Side-chain changes in an antibody Fv modelled against a YCII-like protein

The starting design is an antibody Fv that meets its target, a YCII-like protein from Pseudomonadota, with loops from both the heavy chain (HC) and the light chain (LC). All structures and outcomes here are computed predictions, and real binding may differ.

Target sequence: MYVVSLSYIVPLEEVEPHVPAHMAWLEQSYEAGIFLASGRKVPRTGGVILAQGERAALERCLREDPFAVHNLAAYEITEFVASKTVPGLDALKE

Starting design: VH: EVQLVQSGAEVKKPGSSVKVSCKASGGSFSLDEISWVRQAPGQGLEWMGGILPGTGRTNYAQKFQGRVTITADESTSTAYMELSSLRSEDTAVYYCARVYPWFLIFYSWGQGTLVTVSS VL: NFMLTQPHSVSESPGKTVTISCTRSSGSVRDEGVYWYQQRPGSAPTTVIYRASSRPSGVPDRFSGSIDSSSNSASLTISGLKTEDEADYYCQSSDDYTDDTVFGGGTKLTVL

The predicted pose of the binder on its target:
């Protein structure tokens, strides 16, 4: 399991033109089964993604993000093993 | 192509409720926010609130807190706005809009639904 | 909460240039963004500018935006005015923490 912390490294006015392509990439990444959940940070300084699968596949997926292609965001990947979950989230355990 | 189609005009009495529907097509219904904005005759745009259909999370403008309920049905790609305890000043055109949630950009608007509140 | 202040109306002749201002009462227009919408009579709003200078596909290049951080304001500039530009224009911004959304009061553009 991975937690990906995406942080904008440029002013938002430089990020905003790439939003439609970023949303398309995000949808494709869910369809590929790589992403399990995502949302914006509070305040709106970036996003958080919960991902699964091989690290190399995740890294290739993140490099294809329009925000990565245009050097608009930085990505921090934290790998973890879920040792405890609530009922209904047992698929996160390994 | 993103499109939003709203339910038809309604005439309501004071004290009643209205529920307006907004059917979305195109794009990802679960990843976008659906917001509701109203416009009284001769007046400006007034944000009422929004919903993230994928989670059901809502955010309401303070003015409407307690009177507005926004819901979404992913299976039909339809959002709903219900406004209760109607008054004559609630007479307005009610718009739904699709919003990029990370930047809160209103990028597609429904055609509007006229709600008239009169005795 | 914050407010967005726009002039009530502006007018100018065809072919000329008009500028519509939008001042944010608190927070930063640069950090939180300002977006512009056009509404013709009897129609739903449409998006004109994503932020200060970004235009959606299909918006003519005579529409431009700018930000002035010192006055905490944004501006919509329309050059080469056409009679079809006669409409109401709204600015919009949001709170980064609560996602509360605010529209300006609107500006009626008359093309004489």
């Amino acid at each position: 399991m991975y937690v990906v912390s995406l942080s904008y490294i440029v002013p938002l006015e430089e990020v905003e033109p790439h939003v439609p392509a970023h949303m398309a990439w995000l949808e494709q990444s869910y369809e590929a089964g790589i992403f399990l959940a995502s949302g914006r940070k509070v305040p709106r300084t970036g996003g958080v993604i919960l991902a699964q699968g091989e690290r190399a596949a995740l890294e290739r997926c993140l490099r294809e993000d329009p925000f990565a292609v245009h050097n608009l965001a930085a990505y921090e990947i934290t790998e973890f093993v879920a040792s405890k979950t609530v009922p209904g989230l047992d698929a996160l355990k390994e | 192509e993103v499109q939003l189609v709203q339910s038809g005009a309604e005439v309501k009495k004071p004290g009643s409720s209205v529920k307006v529907s907004c059917k979305a097509s195109g794009g990802s219904f679960s990843l976008d926010e659906i917001s509701w904005v109203r416009q009284a005759p001769g007046q400006g745009l007034e944000w009422m609130g929004g919903i993230l259909p994928g989670t059901g999370r809502t955010n309401y403008a303070q003015k409407f807190q307690g009177r507005v309920t926004i819901t979404a049905d992913e299976s039909t790609s339809t959002a709903y706005m219900e406004l209760s305890s109607l008054r004559s000043e609630d007479t307005a055109v009610y718009y739904c809009a699709r919003v990029y949630p990370w930047f809160l950009i209103f990028y597609s608007w429904g055609q509007g639904t006229l709600v008239t509140v009169s005795s | 909460n914050f407010m967005l202040t726009q002039p009530h109306s502006v007018s100018e002749s065809p072919g000329k240039t008009v500028t519509i201002s939008c001042t944010r009462s608190s927070g930063s227009v640069r950090d939180e963004g300002v977006y512009w919408y056009q509404q013709r009579p009897g129609s739903a709003p449409t998006t004109v500018i994503y932020r200060a200078s970004s235009r959606p596909s299909g918006v003519p290049d005579r529409f431009s935006g700018s930000i002035d951080s010192s006055s905490n304001s944004a501006s919509l500039t329309i050059s080469g005015l056409k009679t079809e530009d006669e409409a109401d224009y709204y600015c919009q911004s949001s709170d980064d923490y609560t996602d509360d959304t605010v529209f300006g009061g609107g500006t009626k553009l008359t093309v004489l």

Numbering is sequential along each chain. In CDR-H3, HC Tyr100, Trp102, Phe103 and Leu104 lie across a target surface that includes Val19, Met23, Arg40 and Arg44, while CDR-H1 reaches target Glu27 and Tyr30. The LC supplies complementary charges, with Arg30 and Arg51 facing target Glu13 and Glu16, and Asp96 and Asp99 facing target Arg44 and Arg40. Each variant is made from the running best, initially this design.

Predicted affinity after HC W102F + LC R30I + LC D96Q + LC D99Q is greatly reduced. The changes shrink the ring that rests on target Gly39 and Arg40 and neutralize the partners of target Glu13, Arg44 and Arg40. No reliable pose emerges, so the new contacts are unknown; lost packing and lost salt bridges could both contribute.

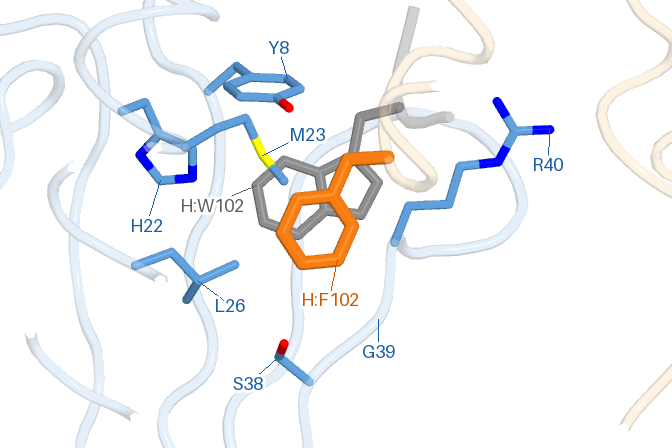
HC W102F near target Met23, Gly39 and Arg40, with the old side chain gray, the new one orange and target residues blue. Only one of the repeated predictions is pictured each time, with dashes for its possible hydrogen bonds; the text counts only contacts that most of the models share.

The modelled affinity conferred by HC P101D + HC F103V + HC L104D + LC D99Y falls far below that of the running best. HC Phe103 originally nestles among target Tyr8, Val15, Glu16, Val19 and Phe67, and HC Leu104 leans on target Arg44. The variant cannot be placed with confidence. Acids near the target arginines apparently fail to compensate for removing hydrophobic bulk and the LC Asp99 salt bridge.

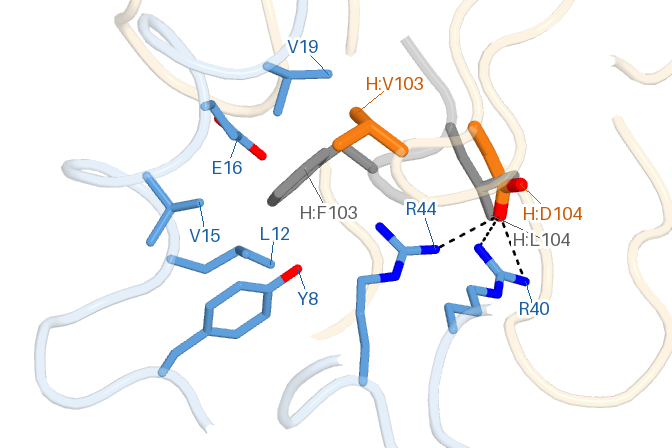
HC F103V + HC L104D with target Tyr8, Val19, Arg40 and Arg44.

Consider HC L52Q + HC F103V, which is predicted to hurt binding severely. HC Leu52 has no consistent target contact, so suspicion falls on position 103, where valine is probably too short to fill the largely hydrophobic pocket. The pose is uncertain, however, and an indirect effect of HC Gln52 remains possible.

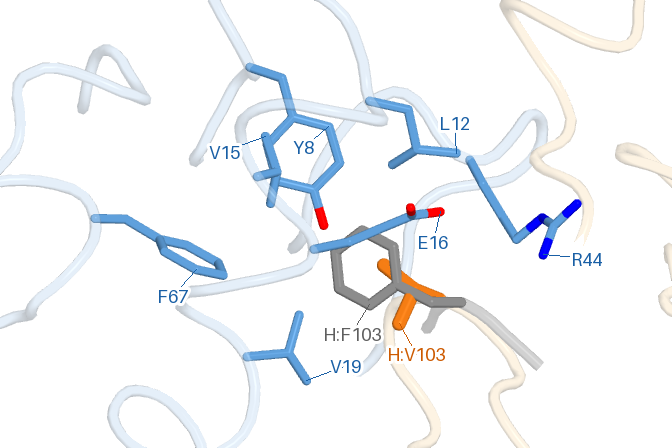
HC F103V among target Tyr8, Val15, Val19 and Phe67.

For HC S28L + HC L104G + LC R30E + LC Y50N, the prediction is that binding deteriorates. The original residues meet target Glu27, Arg44, Glu13 and, marginally, Glu16. Glycine removes a packing side chain, and glutamate puts a negative charge where arginine paired with target Glu13. Either could be costly, but there is no dependable structure to consult.

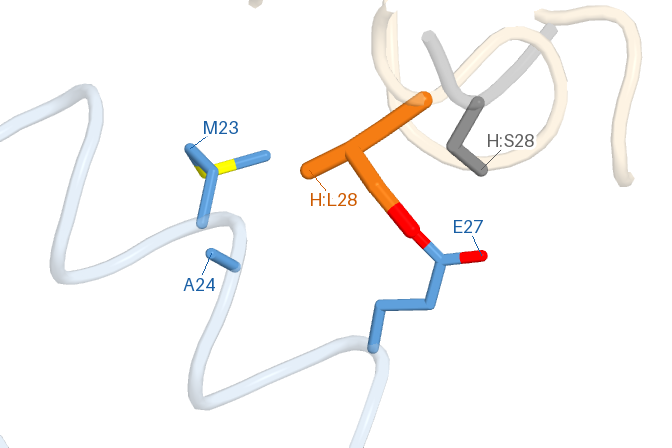
HC S28L beside target Met23, Ala24 and Glu27.

Computed affinity after HC P101W + HC F103M + LC R30N + LC D96M is reduced. A bulky ring replaces a proline that grazes target Arg40, flexible methionine replaces the pocket phenylalanine, and the charges paired with target Glu13 and Arg44 disappear. With the pose unresolved, shape and charge effects cannot be separated.

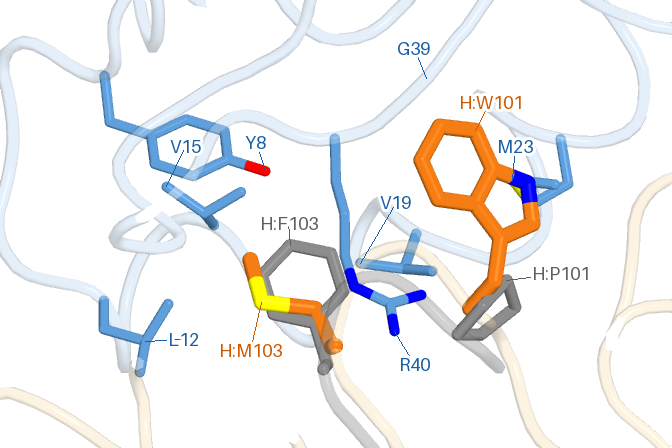
HC F103M + HC P101W with target Tyr8, Val19, Met23 and Arg40.

The expected affinity conferred by HC P101D + LC R30Y trails that of the running best. HC Pro101 only brushes target Arg40, but its rigidity may help shape CDR-H3. At LC position 30, tyrosine cannot reproduce the salt bridge to target Glu13. Neither new side chain can be located reliably.

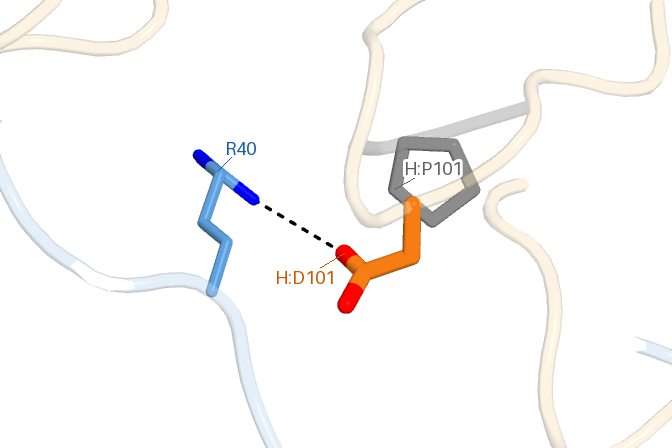
HC P101D next to target Arg40.

Turning to LC Y35N + LC S54G, the pair hurts predicted binding. LC Tyr35 both hydrogen-bonds to and lies against target Glu16, while LC Ser54 touches target Pro17. The shorter replacements may fail to reach this helix, although their contacts are undetermined.

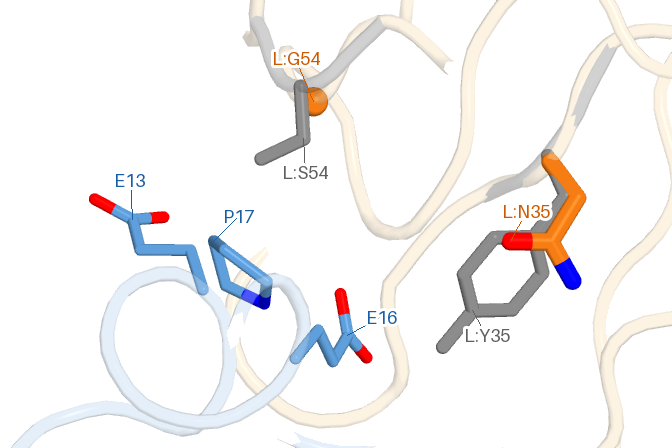
LC S54G + LC Y35N laid onto the earlier design's pose, with target Glu13, Glu16 and Pro17.

The result for HC L104V + LC Y97N is that modelled binding weakens. HC Leu104 covers part of target Arg44, and LC Tyr97 rests on target Val42 and Pro43. No trustworthy pose is obtained, but both changes withdraw nonpolar surface from the same target loop, a plausible cause.

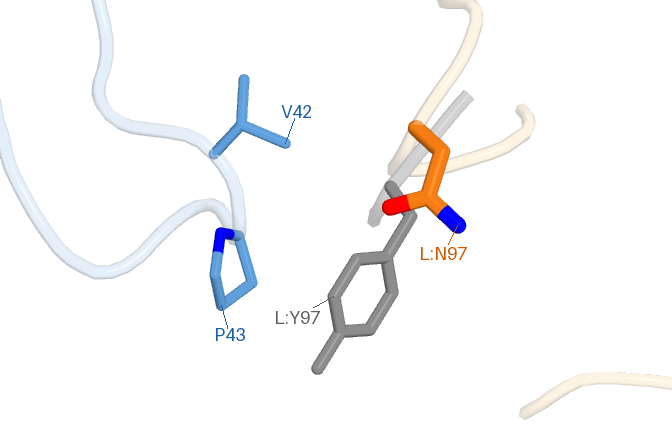
LC Y97N beside target Val42 and Pro43.

After HC D32I + HC W102Q + LC R30F + LC R51Y, predicted affinity drops sharply. HC Asp32 has only a glancing contact with target Met23, whereas the other changes remove the tryptophan over target Gly39 and Arg40 and the arginines paired with target Glu13 and Glu16. Those losses seem likelier explanations, though the new arrangement is unclear.

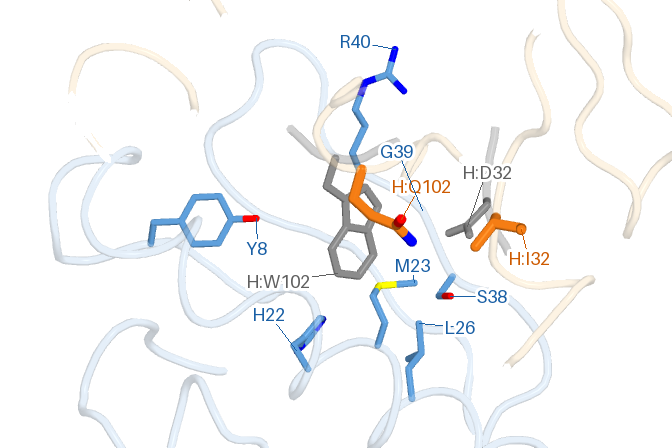
HC W102Q + HC D32I with target Met23, Ser38, Gly39 and Arg40.

The computed affinity conferred by HC L31N + LC S94Y is below that of the running best. Polar asparagine may be a poor substitute for the leucine lying against target Glu27 and Tyr30. Alternatively, tyrosine may crowd target Arg44, which LC Ser94 just reaches. The modelled complex is too uncertain to decide.

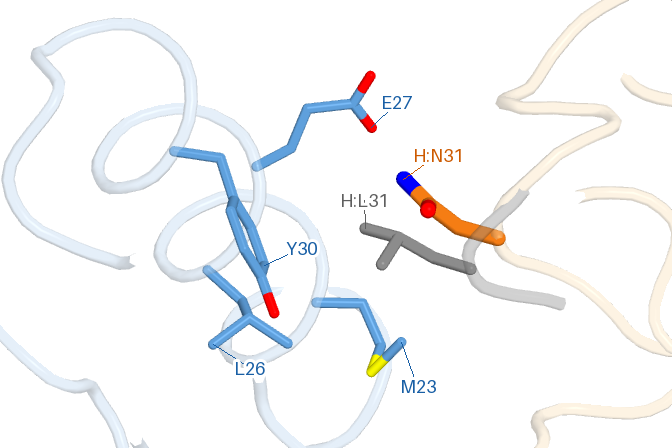
HC L31N near target Met23, Leu26, Glu27 and Tyr30.

Consider HC L104F + HC F106Y + LC E32Y + LC P56A. This set greatly helps predicted binding and becomes the running best. Where leucine met only target Arg44, HC Phe104 spans Arg40 and Arg44, plausibly because a flat ring packs well against arginine. LC position 32 goes from grazing target Arg44 to bonding with it through the binder's backbone, and LC Asp96 gains a hydrogen bond to that arginine's backbone. HC Tyr106 and LC Ala56 make no steady contact. All four changes carry forward, with their individual shares unknown.

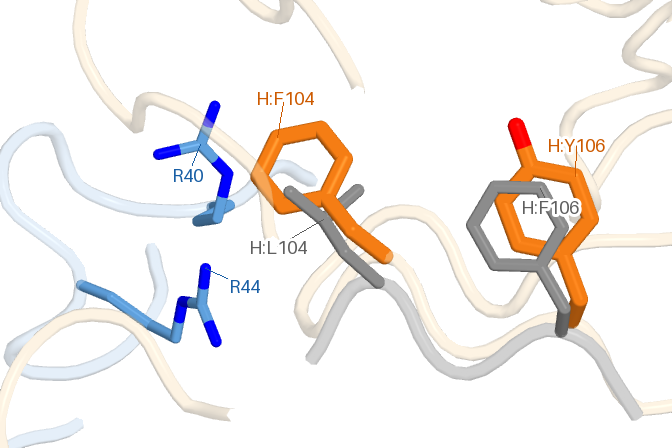
HC L104F + HC F106Y with target Arg40 and Arg44.

For HC F104W + LC Y97V, the prediction is that binding deteriorates greatly. Tryptophan may be too large for the place phenylalanine occupies against target Arg40 and Arg44, while valine offers less surface than tyrosine to target Val42 and Pro43. Without a credible pose, neither explanation can be singled out.

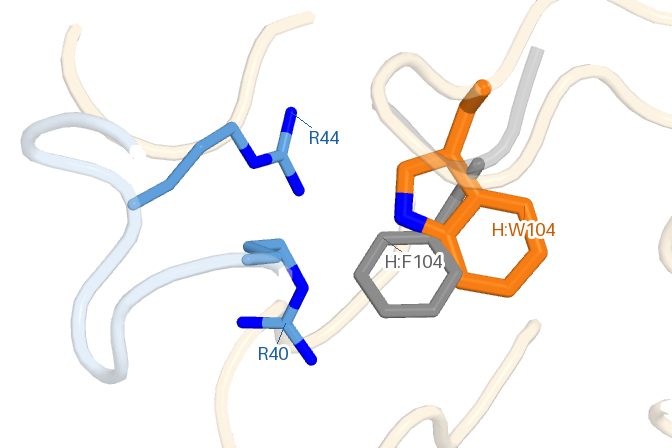
HC F104W laid onto the earlier design's pose, with target Arg40 and Arg44.

Modelled affinity after LC Y32E + LC D99S is improved, and both changes enter the running best. The restored glutamate keeps the backbone hydrogen bond to target Arg44, which therefore does not require tyrosine. LC Ser99 trades a salt bridge with target Arg40 for a hydrogen bond. HC Ile105 now meets target Glu16, and HC Phe103 regains its starting contact with target Phe67, suggesting that CDR-H3 settles more closely.

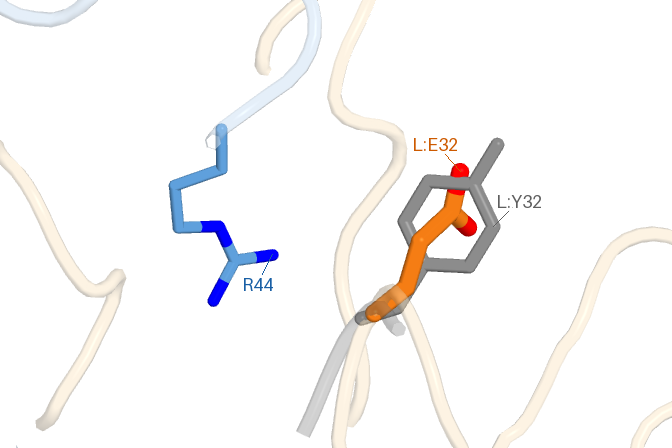
LC Y32E beside target Arg44.

The predicted affinity conferred by HC F104R + LC R30N trails that of the running best by a wide margin. A positive side chain replaces the ring against target Arg40 and Arg44, where repulsion is likely, and target Glu13 loses its charged partner. Both are inferences, since the variant has no well-defined placement.

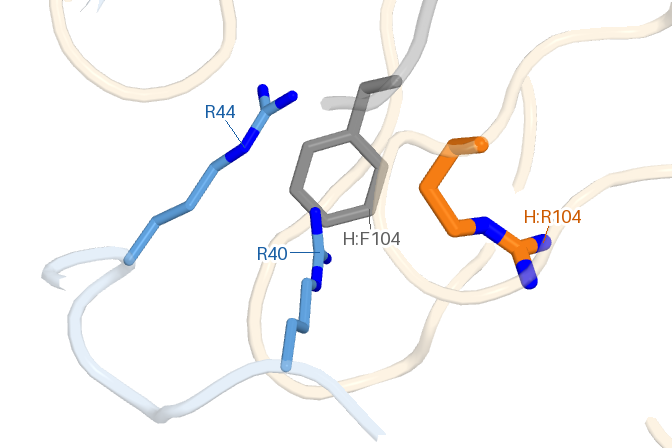
HC F104R with target Arg40 and Arg44.

Next is HC P53V + LC S53G, which helps computed binding and is carried forward. HC position 53 has no stable target contact before or after, and LC Gly53 gives up the serine's faint contact with target Glu13. Elsewhere, HC Ser28 gains a hydrogen bond to target Glu27 and HC Leu31 reaches target Met23. Contacts at the changed sites do not explain the gain; the loops may have adjusted.

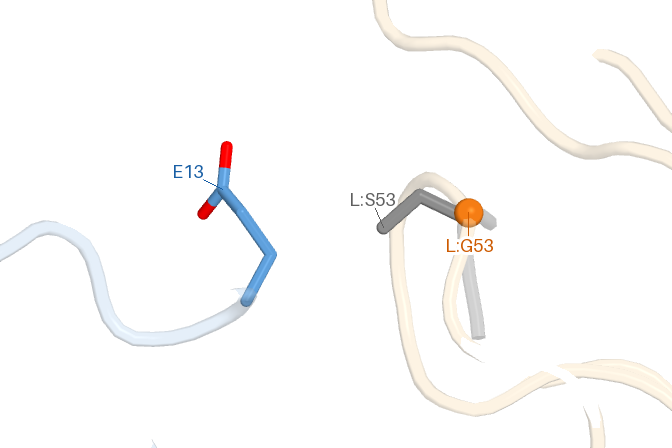
LC S53G near target Glu13.

The result for LC S54Y + LC D96E is that expected binding worsens. LC Tyr54 still touches target Pro17 but lacks the serine's hydrogen bond to the target Glu13 backbone. LC Glu96 keeps the salt bridge with target Arg44 but loses its backbone bond to target Arg40, while HC Pro101 gains one. HC Phe103 and LC Tyr50 also leave target Glu16, and LC Tyr35 loses a hydrogen bond to target Arg44. The larger side chains may disturb a closely fitted network.

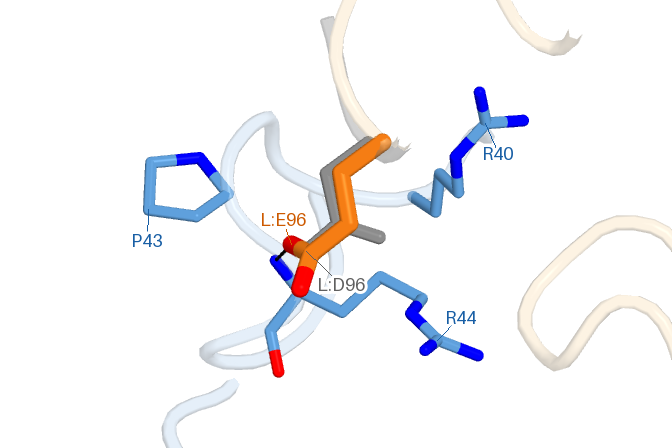
LC D96E with target Arg40, Pro43 and Arg44.

Predicted affinity after HC R57K + LC E32Y is essentially unchanged, and the running best stands. Neither residue at HC position 57 steadily engages the target, and LC position 32 keeps its backbone bond to target Arg44. This suggests that the earlier gains involving LC position 32 owe more to the accompanying changes.

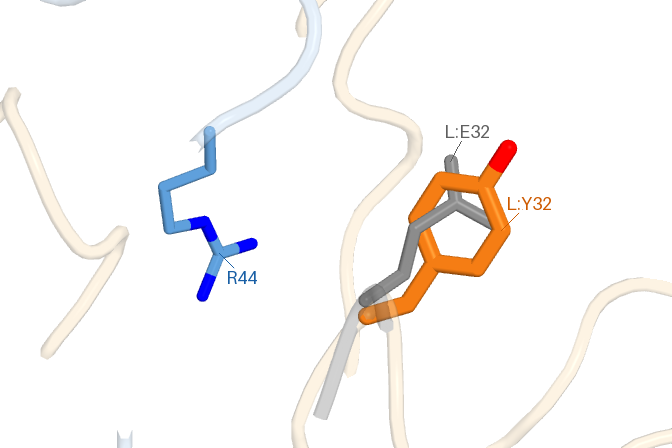
LC E32Y beside target Arg44.

The modelled affinity conferred by LC E32Y + LC D100P falls short of the running best. LC Tyr32 again preserves its bond, and LC position 100 stays without steady contact. Hydrogen bonds from HC Ser28 to target Glu27 and from the LC Asp96 backbone to target Arg40 are lost, although the HC Pro101 backbone gains one to that arginine and LC Arg51 no longer sits close to the like-charged target Arg44. Because tyrosine appears tolerated in the preceding variant, distortion of CDR-L3 by proline is the likelier cause.

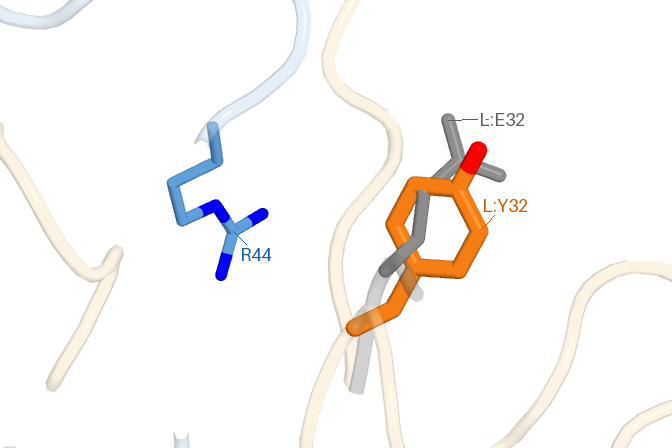
LC E32Y and target Arg44.

The best design overall carries HC P53V + HC L104F + HC F106Y + LC S53G + LC P56A + LC D99S. It is predicted to bind far better than the starting design, with a confidently modelled interface.

Final design: VH: EVQLVQSGAEVKKPGSSVKVSCKASGGSFSLDEISWVRQAPGQGLEWMGGILVGTGRTNYAQKFQGRVTITADESTSTAYMELSSLRSEDTAVYYCARVYPWFFIYYSWGQGTLVTVSS VL: NFMLTQPHSVSESPGKTVTISCTRSSGSVRDEGVYWYQQRPGSAPTTVIYRAGSRASGVPDRFSGSIDSSSNSASLTISGLKTEDEADYYCQSSDDYTSDTVFGGGTKLTVL

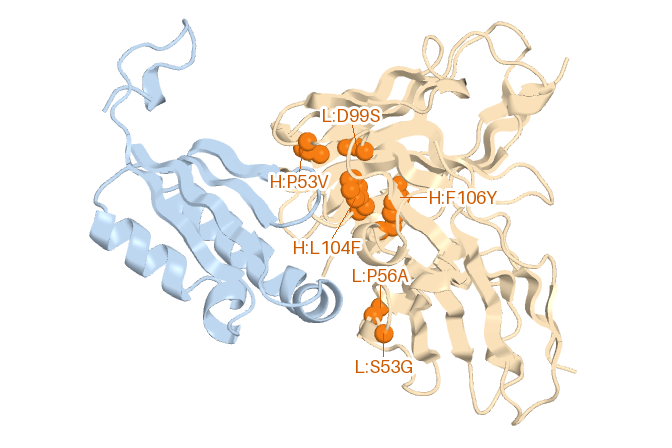
The whole final complex, with the target pale blue, the binder pale orange and side chains that differ from the start as orange spheres.

For this target, the predictions favor an aromatic CDR-H3: HC Tyr100 on target Val19, Pro20 and Met23, HC Trp102 over the target strand at Ser38 to Arg40, HC Phe103 in the pocket by target Tyr8 and Phe67, and HC Phe104 against target Arg40 and Arg44. HC Leu31 and LC Tyr97 extend the packing on either side. Around this core they favor LC Arg30, Arg51 and Tyr35 toward the helix bearing target Glu13 and Glu16, although LC Arg30 has no steady contact in the final model. Short polar residues complete the interface, with LC Asp96 at target Arg44, LC Ser99 at target Arg40, LC Ser54 at target Glu13 and HC Ser28 at target Glu27.

The predictions disfavor variants that shrink the core aromatics, remove those LC arginines, put a small, charged or oversized residue at HC position 104, enlarge the short polar contacts, or introduce proline at LC position 100. Since every variant combines several changes, each of these single-position preferences remains an inference.